Mutating an antibody Fv against a Flavobacteriaceae lipocalin

The target was a lipocalin family protein from Flavobacteriaceae, its residues written here without a prefix: MKKLILLLTAVTLTFTSCSSDDDNPPIQEVEEDAFVGVWSLSKALLNDNELPIDDCDVQSNFTIKSNGTFVESSYTTTAAGTCESDFADAGTWENLGNNTYKLKYDADEDGDTYQEDVAVNTESFSIFYDDPYIYVFTKN

The starting Fv had heavy (H:) and light (L:) chains, each numbered sequentially: VH: EVQLQQSGAELVKPGASVKLSCKASGYTFTDYSMHWVKQRPGRGLEWIGRINPKKGSKKYNLKFKSKATLTVDKPSSTAYMQLSSLTSEDSAVYYCARENKELLPAFAYWGQGTTLTVSS VL: QAVVTQESALTTSPGETVTLTCRSSTGAGSGDHFANWVQEKPRHLFTGLIGGASNRLPGVPARFSGSLIGNKAALTITGAQTEDEAIYFCALPAPNRHVFGGGTKLTVL

The predicted pose of the binder on its target:
């Protein structure tokens, strides 16, 4: 519903920071959402069983930006043994509260959209859109 | 009984596009991802990609990322693969295969294959 | 897992036990824990046999078993039958991809 940035306007800003309080200006904290950052693939599961991952797989990441957008970047080892970009997808995110976030992907070439709500622990979140494959990302 | 019925053989010219179909029956179509596989004579099998019909997620082998497009039509329980900018390297038999996620395999049930010939 | 390697051909006789192997090119394949085994018979007849390295799929005869031997996935046919003459492929899963081996042609004479 509301972004963390919007909460700052409700708490502190022009009204509660009134110039009428001459020795105690309100402390305005622009708190970056804990979701913002780079989250790297740390585990992949098939039906609750860990798949092997290599040094190229762990370069795959979500980059969660403070402007409310994200990029998902995937990397894979080619048949030649090189690590190459597999895909990059983008979208927007929203803090839903209770450590839950919405990831809303941009429409694909067919106009299809997808979204998923993710529960974020302080260190990780899981992506389920490719069920039964589950991908776990950990903050860098 | 799980059955995957694929569309018939195709003869096409280089540079064209083709859309292959795979009609599923005997199970709830949206509960299992559909995989696509390429077979050239003497070359074994190559995994092309998969599509999750419920969520619409698609995963591709990087080699096929710009070649193949996977879609589904839920009402008809049909998966599609479009192949674009065809060359002689695309001449092959193409299969759809359904996963069996309960037993951790991706290739439990197979269609009969569609032969594609790209010839000038 | 860049390349998956299988024997190109093996020959056995009815009643014998034969083992086919499957290994990633890195040689240290924990992906072998999830090997899929598929049988191809003439006229493009494909049948899934084994998933998750050892799980026999419905309808697959008990003589087929999957296992791990060292750093390889293995398909063992205990008491091979003439109808087991086929090409056997393995596939190893990885994040966002599956890699097939080149296939093993099994001849039963």
């Amino acid at each position: 519903m509301k972004k963390l940035i919007l909460l700052l306007t409700a708490v502190t800003l022009t009204f509660t920071s009134c110039s009428s309080d001459d020795d105690n200006p309100p402390i305005q904290e622009v708190e970056e959402d804990a979701f913002v950052g780079v989250w790297s693939l740390s585990k992949a599961l098939l039906n609750d069983n860990e798949l092997p991952i290599d040094d190229c797989d762990v370069q795959s990441n979500f980059t969660i930006k403070s402007n409310g957008t994200f990029v998902e970047s995937s990397y894979t080892t080619t048949a030649a043994g090189t690590c190459e970009s597999d895909f990059a997808d983008a979208g927007t995110w929203e803090n839903l509260g209770n450590n839950t976030y919405k990831l809303k992907y941009d429409a694909d070439e067919d106009g299809d959209t997808y979204q998923e709500d993710v529960a974020v622990n302080t260190e990780s979140f899981s992506i389920f859109y490719d069920d039964p494959y589950i991908y776990v990302f950990t903050k860098n | 009984e799980v059955q995957l019925q694929q569309s018939g053989a195709e003869l096409v010219k280089p540079g064209a596009s083709v859309k292959l179909s795979c009609k599923a029956s005997g199970y709830t179509f949206t509960d299992y991802s559909m995989h696509w596989v390429k077979q050239r004579p003497g070359r074994g099998l190559e995994w092309i990609g998969r599509i999750n019909p419920k969520k619409g997620s698609k995963k591709y082998n990087l080699k096929f990322k710009s070649k193949a497009t996977l879609t589904v039509d839920k009402p008809s329980s049909t998966a599609y693969m479009q192949l674009s900018s065809l060359t002689s390297e695309d001449s092959a038999v193409y299969y759809c295969a359904r996963e069996n996620k309960e037993l951790l395999p991706a290739f439990a049930y197979w269609g009969q294959g569609t032969t594609l010939t790209v010839s000038s | 897992q860049a390349v998956v390697t299988q024997e190109s051909a093996l020959t056995t006789s009815p009643g014998e036990t034969v083992t086919l192997t499957c290994r990633s090119s890195t040689g240290a394949g924990s992906g072998d824990h999830f090997a899929n085994w598929v049988q191809e018979k003439p006229r493009h007849l494909f049948t899934g046999l084994i998933g998750g390295a050892s799980n026999r799929l419905p309808g697959v005869p008990a003589r087929f078993s999957g296992s791990l031997i060292g750093n390889k996935a293995a398909l063992t046919i205990t008491g091979a039958q003439t109808e087991d003459e086929a090409i056997y492929f393995c596939a190893l899963p990885a994040p966002n991809r599956h890699v097939f081996g080149g296939g093993t042609k099994l001849t039963v004479l």

All structures and effects on binding described here were computed, and none was measured.

Trial 1. The mutations were H:Glu99→Asp, H:Asn100→Tyr and L:Gly31→Ala. The glutamate had rested against target Pro132, the asparagine had no lasting contact, and the glycine had grazed target Pro52. Predicted affinity fell, so the starting design remained the parent sequence. L:Ala31 settled against Pro52 and L:Ser30 gained a hydrogen bond to the Glu50 backbone, but neither new heavy-chain residue engaged the target. Losing Pro132 with the shorter acid may have outweighed those gains.

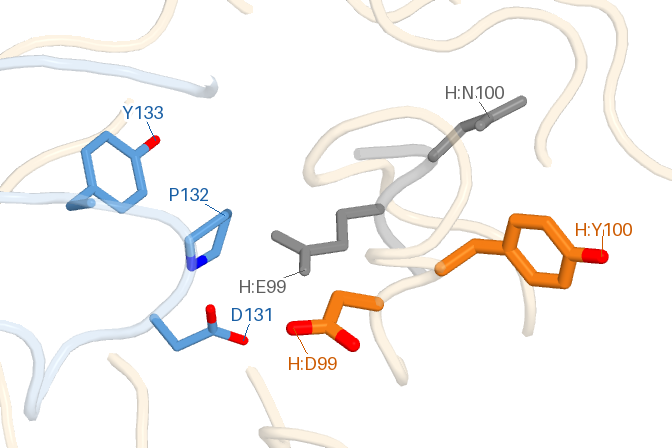
H:Glu99→Asp and H:Asn100→Tyr near Asp131, Pro132 and Tyr133, with old side chains gray, new ones orange and target residues blue. Only one of the repeated predictions is pictured each time, with dashes for its possible hydrogen bonds; the discussion ignores those that don't recur across predictions.

Trial 2. H:Leu104→Ser changed a residue that had lain against Leu46 and Asn47. The variant was probably a poorer predicted binder and was set aside. Serine only brushed Leu46, while the H:Arg50 hydrogen bond to Tyr135 and the L:Arg97 salt bridge to Asp54 disappeared. Serine was perhaps too small to cover this patch.

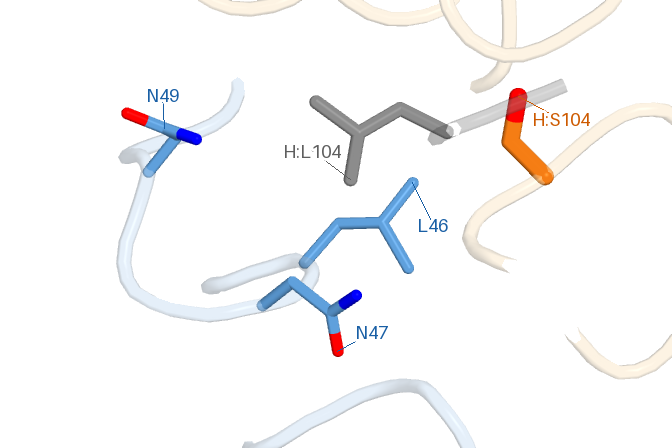
H:Leu104→Ser beside Leu46, Asn47 and Asn49.

Trial 3. H:Leu104→His came with L:Pro95→Thr and L:Asn96→Phe. The leucine had touched Leu46 and Asn47, the proline had nestled among Leu41, Ala44, Ile53 and Asp57, and the asparagine had hydrogen-bonded to Tyr135. Predicted affinity rose, and all three entered the parent sequence. In a shifted pose, H:His104 hydrogen-bonded to Asn47, L:Thr95 bonded to the Pro52 backbone, and L:Phe96 lay against Leu41 and Tyr135. An aromatic ring plausibly suited that hydrophobic surface, although this trial could not apportion the credit.

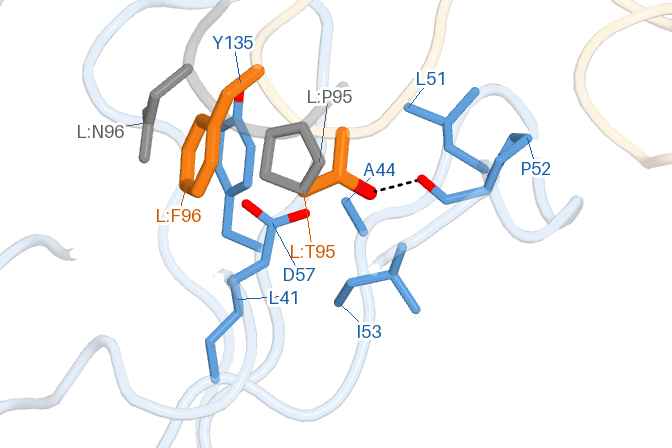
L:Pro95→Thr and L:Asn96→Phe among Leu41, Ala44, Pro52, Ile53 and Tyr135.

Trial 4. This trial combined L:Phe34→His, L:Thr95→His and L:Phe96→Met. L:Phe34 had covered Leu46, Asn49 and Leu51, L:Thr95 had met Ala44, Pro52 and Ile53, and L:Phe96 had contacted Leu41 and Tyr135. The set was predicted to be strongly deleterious and was dropped. The Fv could not be placed reliably, so no new contacts could be read. Disturbing neighboring hydrophobic contacts together may have been the cause.

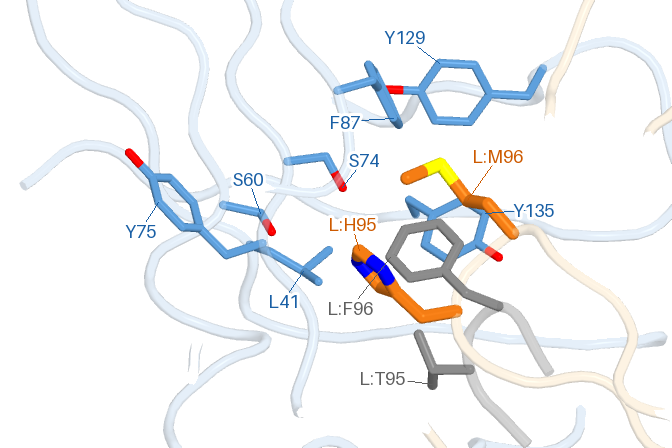
L:Thr95→His and L:Phe96→Met with Leu41, Tyr129 and Tyr135.

Trial 5. L:Pro93→Tyr, L:Thr95→Glu and L:Phe96→Leu all lay in CDR-L3. The proline had touched Leu51, the threonine Ala44, Pro52 and Ile53, and the phenylalanine Leu41 and Tyr135. Predicted affinity decreased sharply, and the parent sequence stood. The Fv moved, with L:Tyr93 still on Leu51 but L:Glu95 and L:Leu96 disengaged. A carboxylate was probably ill suited to a largely nonpolar site bordered by Asp54 and Asp57.

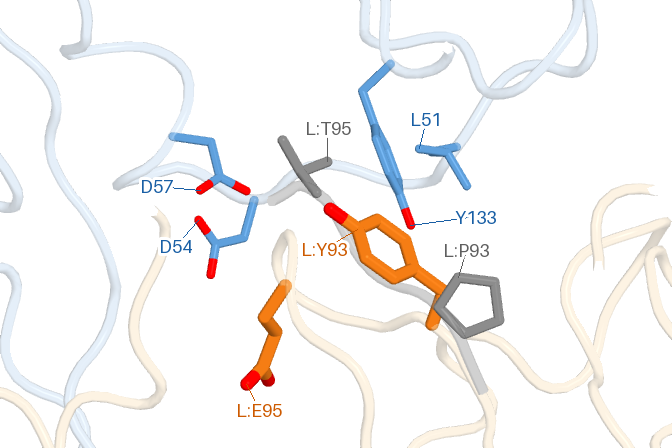
L:Thr95→Glu and L:Pro93→Tyr with Leu51, Asp54, Asp57 and Tyr133, the old binder overlaid on the new pose.

Trial 6. H:Gly56→Asn, L:Asp32→Glu and L:His33→Ile replaced residues that had made no persistent contact with the target. The result was a better predicted binder and became the parent sequence. H:Asn56 hydrogen-bonded to Asp108 and L:Ile33 leaned on Asn49, while L:Glu32 stayed free. As the pose adjusted, H:Ser33 and H:Arg50 switched from Asp131 to Asp130. Recruiting idle positions may have helped, as may that rearrangement.

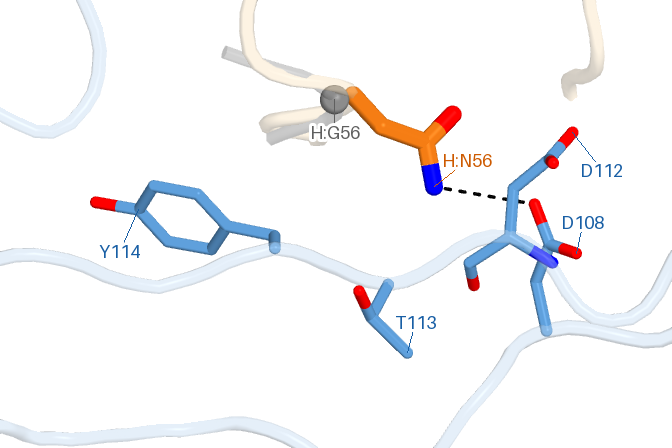
H:Gly56→Asn near Asp108, Asp112 and Tyr114, the old binder overlaid on the new pose.

Trial 7. The mutations were H:Lys55→Trp, L:Pro93→Thr and L:Phe96→Val. The lysine had lain along Tyr114, the proline on Leu51, and the phenylalanine on Leu41 and Tyr135. Together they were predicted to destabilize the complex greatly, and none was kept. H:Trp55 added contact with Tyr129, but L:Thr93 only skimmed the target, L:Val96 lost Leu41, and heavy-chain hydrogen bonds to Asp130 broke. The tryptophan apparently could not offset looser packing elsewhere.

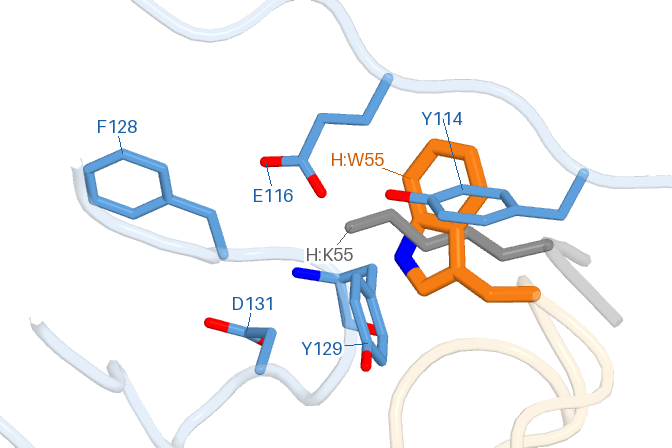
H:Lys55→Trp beside Tyr114, Phe128 and Tyr129.

Trial 8. H:Lys58→Tyr was joined by L:Ser30→Tyr and L:Ala94→Leu. The lysine had formed a salt bridge with Asp108, the serine had hydrogen-bonded to the Glu50 backbone, and the alanine had grazed Leu51 and Pro52. Predicted affinity fell steeply, leaving the parent sequence unchanged. In the altered pose, L:Tyr30 reached Pro52, but H:Tyr58 and L:Leu94 found no stable partner. Trading a charge pair and a hydrogen bond for bulk was a likely cost.

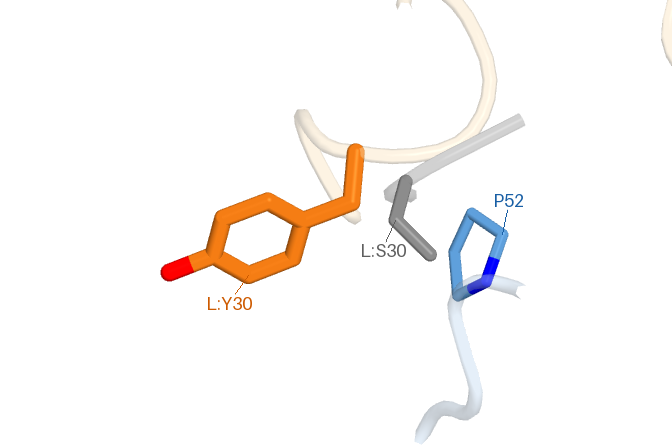
L:Ser30→Tyr beside Pro52, the old binder overlaid on the new pose.

Trial 9. H:Lys58→Val, L:Ser30→Phe and L:Phe96→Tyr changed the partners of Asp108, the Glu50 backbone and the Leu41–Tyr135 patch, respectively. This was a far poorer predicted binder and was discarded. L:Tyr96 still covered its patch, but H:Val58 merely brushed Phe87, and L:Phe30 hardly reached Pro52. The pose shifted and hydrogen bonds to Asp130 were lost. As in trial 8, missing polar contacts offered an explanation, though a penalty for the added hydroxyl could not be excluded.

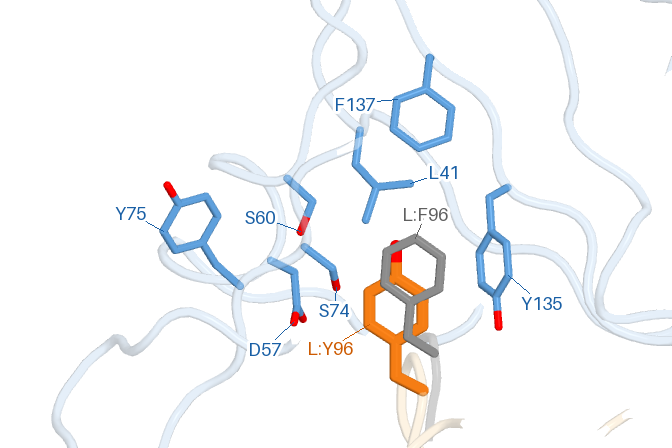
L:Phe96→Tyr among Leu41, Ser60, Ser74 and Tyr135.

Trial 10. This trial introduced H:Glu99→Gly, L:Ser30→Ala and L:Phe96→Asn. The glutamate had sat near the like-charged Asp130, the serine had bonded to the Glu50 backbone, and the phenylalanine had covered Leu41 and Tyr135. The combination was predicted to be highly deleterious and was not retained. No dependable pose emerged. Any relief of charge repulsion was presumably outweighed by other effects, such as losing the ring or the serine hydroxyl.

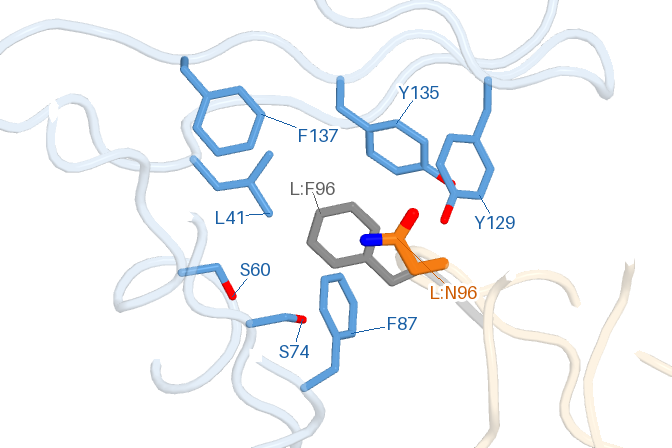
L:Phe96→Asn with Leu41, Tyr129, Tyr135 and Phe137.

Trial 11. H:Pro105→Arg, L:Gly31→Arg and L:Arg97→Tyr were made together. The proline had rested on Leu46, the glycine had skimmed Pro52, and the arginine had paired with Asp54 and Asp57. A large decrease in predicted affinity left the parent sequence in place. The Fv shifted, H:Arg105 formed a salt bridge with Asp130, L:Arg31 took over Asp54 and Asp57, and L:Tyr97 met Thr76. The new charge pairs may not have repaid the displacement, which separated H:Asn56 from Asp108 and L:Ile33 from Asn49.

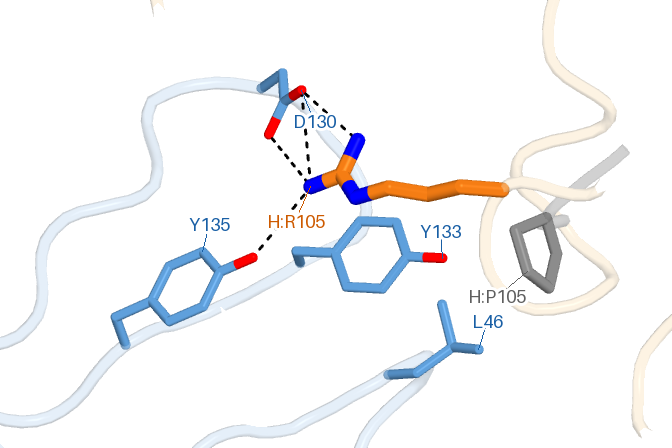
H:Pro105→Arg near Leu46, Asp130, Tyr133 and Tyr135.

Trial 12. The mutations were H:Asn56→Asp, L:Thr95→Val and L:Phe96→Gly. The asparagine had bonded to Asp108, the threonine had met Ala44, Asp57 and the Pro52 backbone, and the phenylalanine had covered Leu41 and Tyr135. They were predicted to destabilize the complex severely and were dropped. In a changed pose, L:Val95 touched Ile53, Asp57 and Tyr135, L:Gly96 held nothing, and H:Asp56 faced Asp108. Repulsion between the acids and removal of the ring probably both contributed.

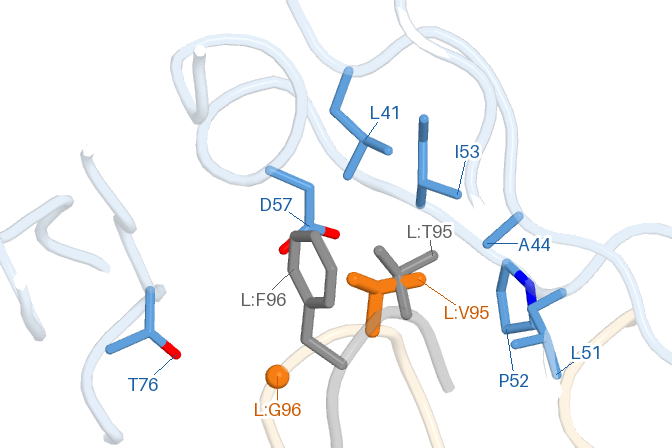
L:Thr95→Val and L:Phe96→Gly near Leu41, Ala44, Ile53 and Asp57.

Trial 13. H:Lys55→Thr accompanied L:Phe34→Val and L:Pro93→Ile. The lysine had touched Tyr114, the phenylalanine Leu46, Asn49 and Leu51, and the proline Leu51. Predicted affinity fell a long way, so the parent sequence was kept. H:Thr55 retained Tyr114, but L:Val34 lost Asn49 and L:Ile93 met Tyr133 instead of Leu51. Thinner coverage of the surface around Leu51 was a plausible reason.

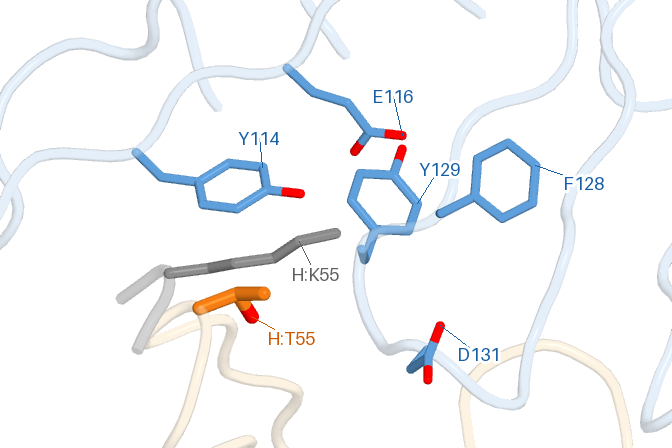
H:Lys55→Thr beside Tyr114, Glu116 and Tyr129.

Trial 14. L:Thr95→Pro restored the starting residue where threonine had touched Ala44 and Asp57 and hydrogen-bonded to the Pro52 backbone. The mutation was predicted to be beneficial and was carried forward. Proline gave up those bonds but fitted against Leu41, Ala44, Ile53 and Asp57, and the L:Phe96 backbone gained a hydrogen bond to Tyr135. Its rigid, nonpolar ring likely filled the site and positioned its neighbor. This suggested that the gain in trial 3 had come from one or both of the other mutations.

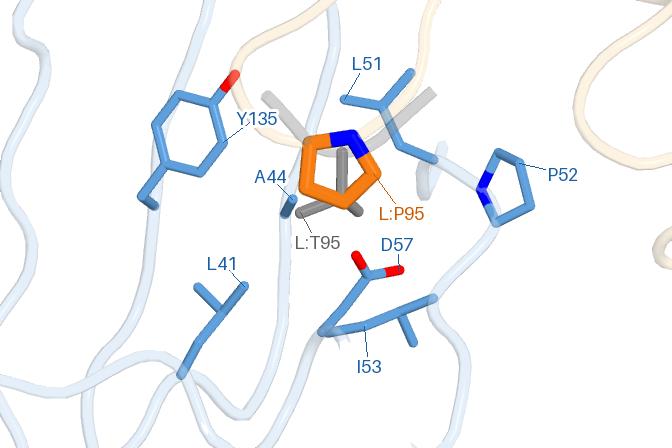
L:Thr95→Pro among Leu41, Ala44, Ile53, Asp57 and Tyr135.

Trial 15. This trial combined H:Glu99→Thr, L:Pro95→Val and L:His98→Trp. The glutamate had lain near Asp130, the proline against Leu41, Ala44, Ile53 and Asp57, and the histidine just within reach of Tyr133. The variant was a much poorer predicted binder and was set aside. H:Thr99 made no lasting contact and L:Trp98 hydrogen-bonded to Tyr133, while L:Val95 exchanged Ala44 for Tyr135 and L:Phe96 lost Leu41. Without proline, the loop may have presented the phenylalanine less well.

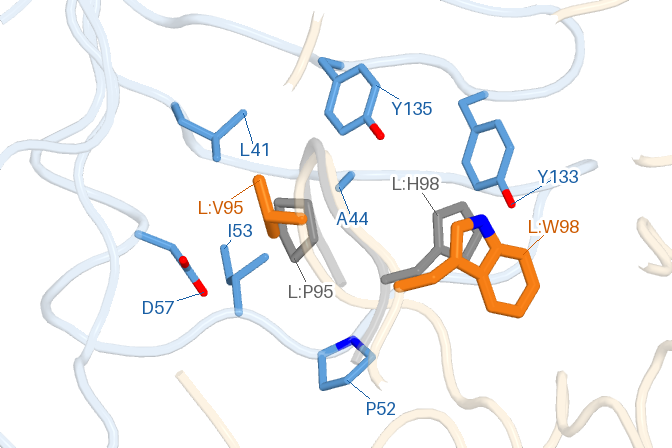
L:Pro95→Val and L:His98→Trp with Leu41, Ala44, Tyr133 and Tyr135.

The best design came from trial 14 and was a far better predicted binder than the start. It carried H:Gly56→Asn, H:Leu104→His, L:Asp32→Glu, L:His33→Ile and L:Asn96→Phe, and its interface was modelled with confidence.

Its sequence was: VH: EVQLQQSGAELVKPGASVKLSCKASGYTFTDYSMHWVKQRPGRGLEWIGRINPKKNSKKYNLKFKSKATLTVDKPSSTAYMQLSSLTSEDSAVYYCARENKELHPAFAYWGQGTTLTVSS VL: QAVVTQESALTTSPGETVTLTCRSSTGAGSGEIFANWVQEKPRHLFTGLIGGASNRLPGVPARFSGSLIGNKAALTITGAQTEDEAIYFCALPAPFRHVFGGGTKLTVL

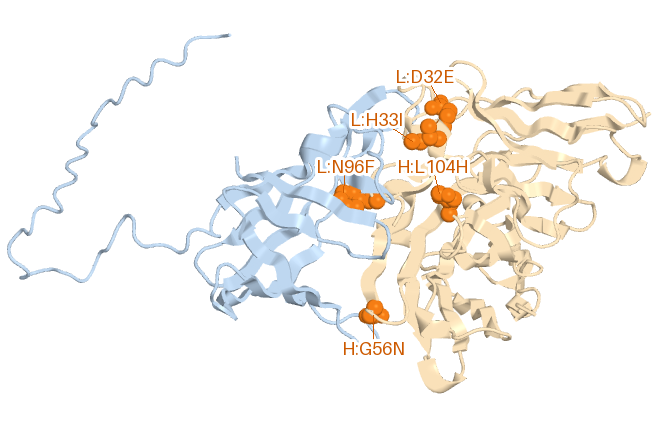
The final complex, with the target pale blue, the binder pale orange and side chains differing from the start as orange spheres.

Against the target's hydrophobic surface, the predictions favored light-chain rings: L:Pro95 among Leu41, Ala44 and Ile53, L:Phe96 on Leu41, Tyr129 and Tyr135, and L:Phe34 and L:Pro93 over Leu46 and Leu51. Only L:Pro95 was tested alone, but every combination that replaced one of the other three sharply lowered predicted affinity.

Against the target's acids, they favored positive charges and hydrogen-bond donors: H:Asn56 and H:Lys58 at Asp108, L:Arg97 at Asp57, and H:Ser33, H:Arg50, H:Asn52 and H:Lys101 around Asp130. Mostly on the evidence of combined mutations, they argued against acids at H:56 or L:95, aromatic bulk at L:30, and probably a small side chain at H:104. They also disfavored adding salt bridges or large side chains at the expense of these established contacts.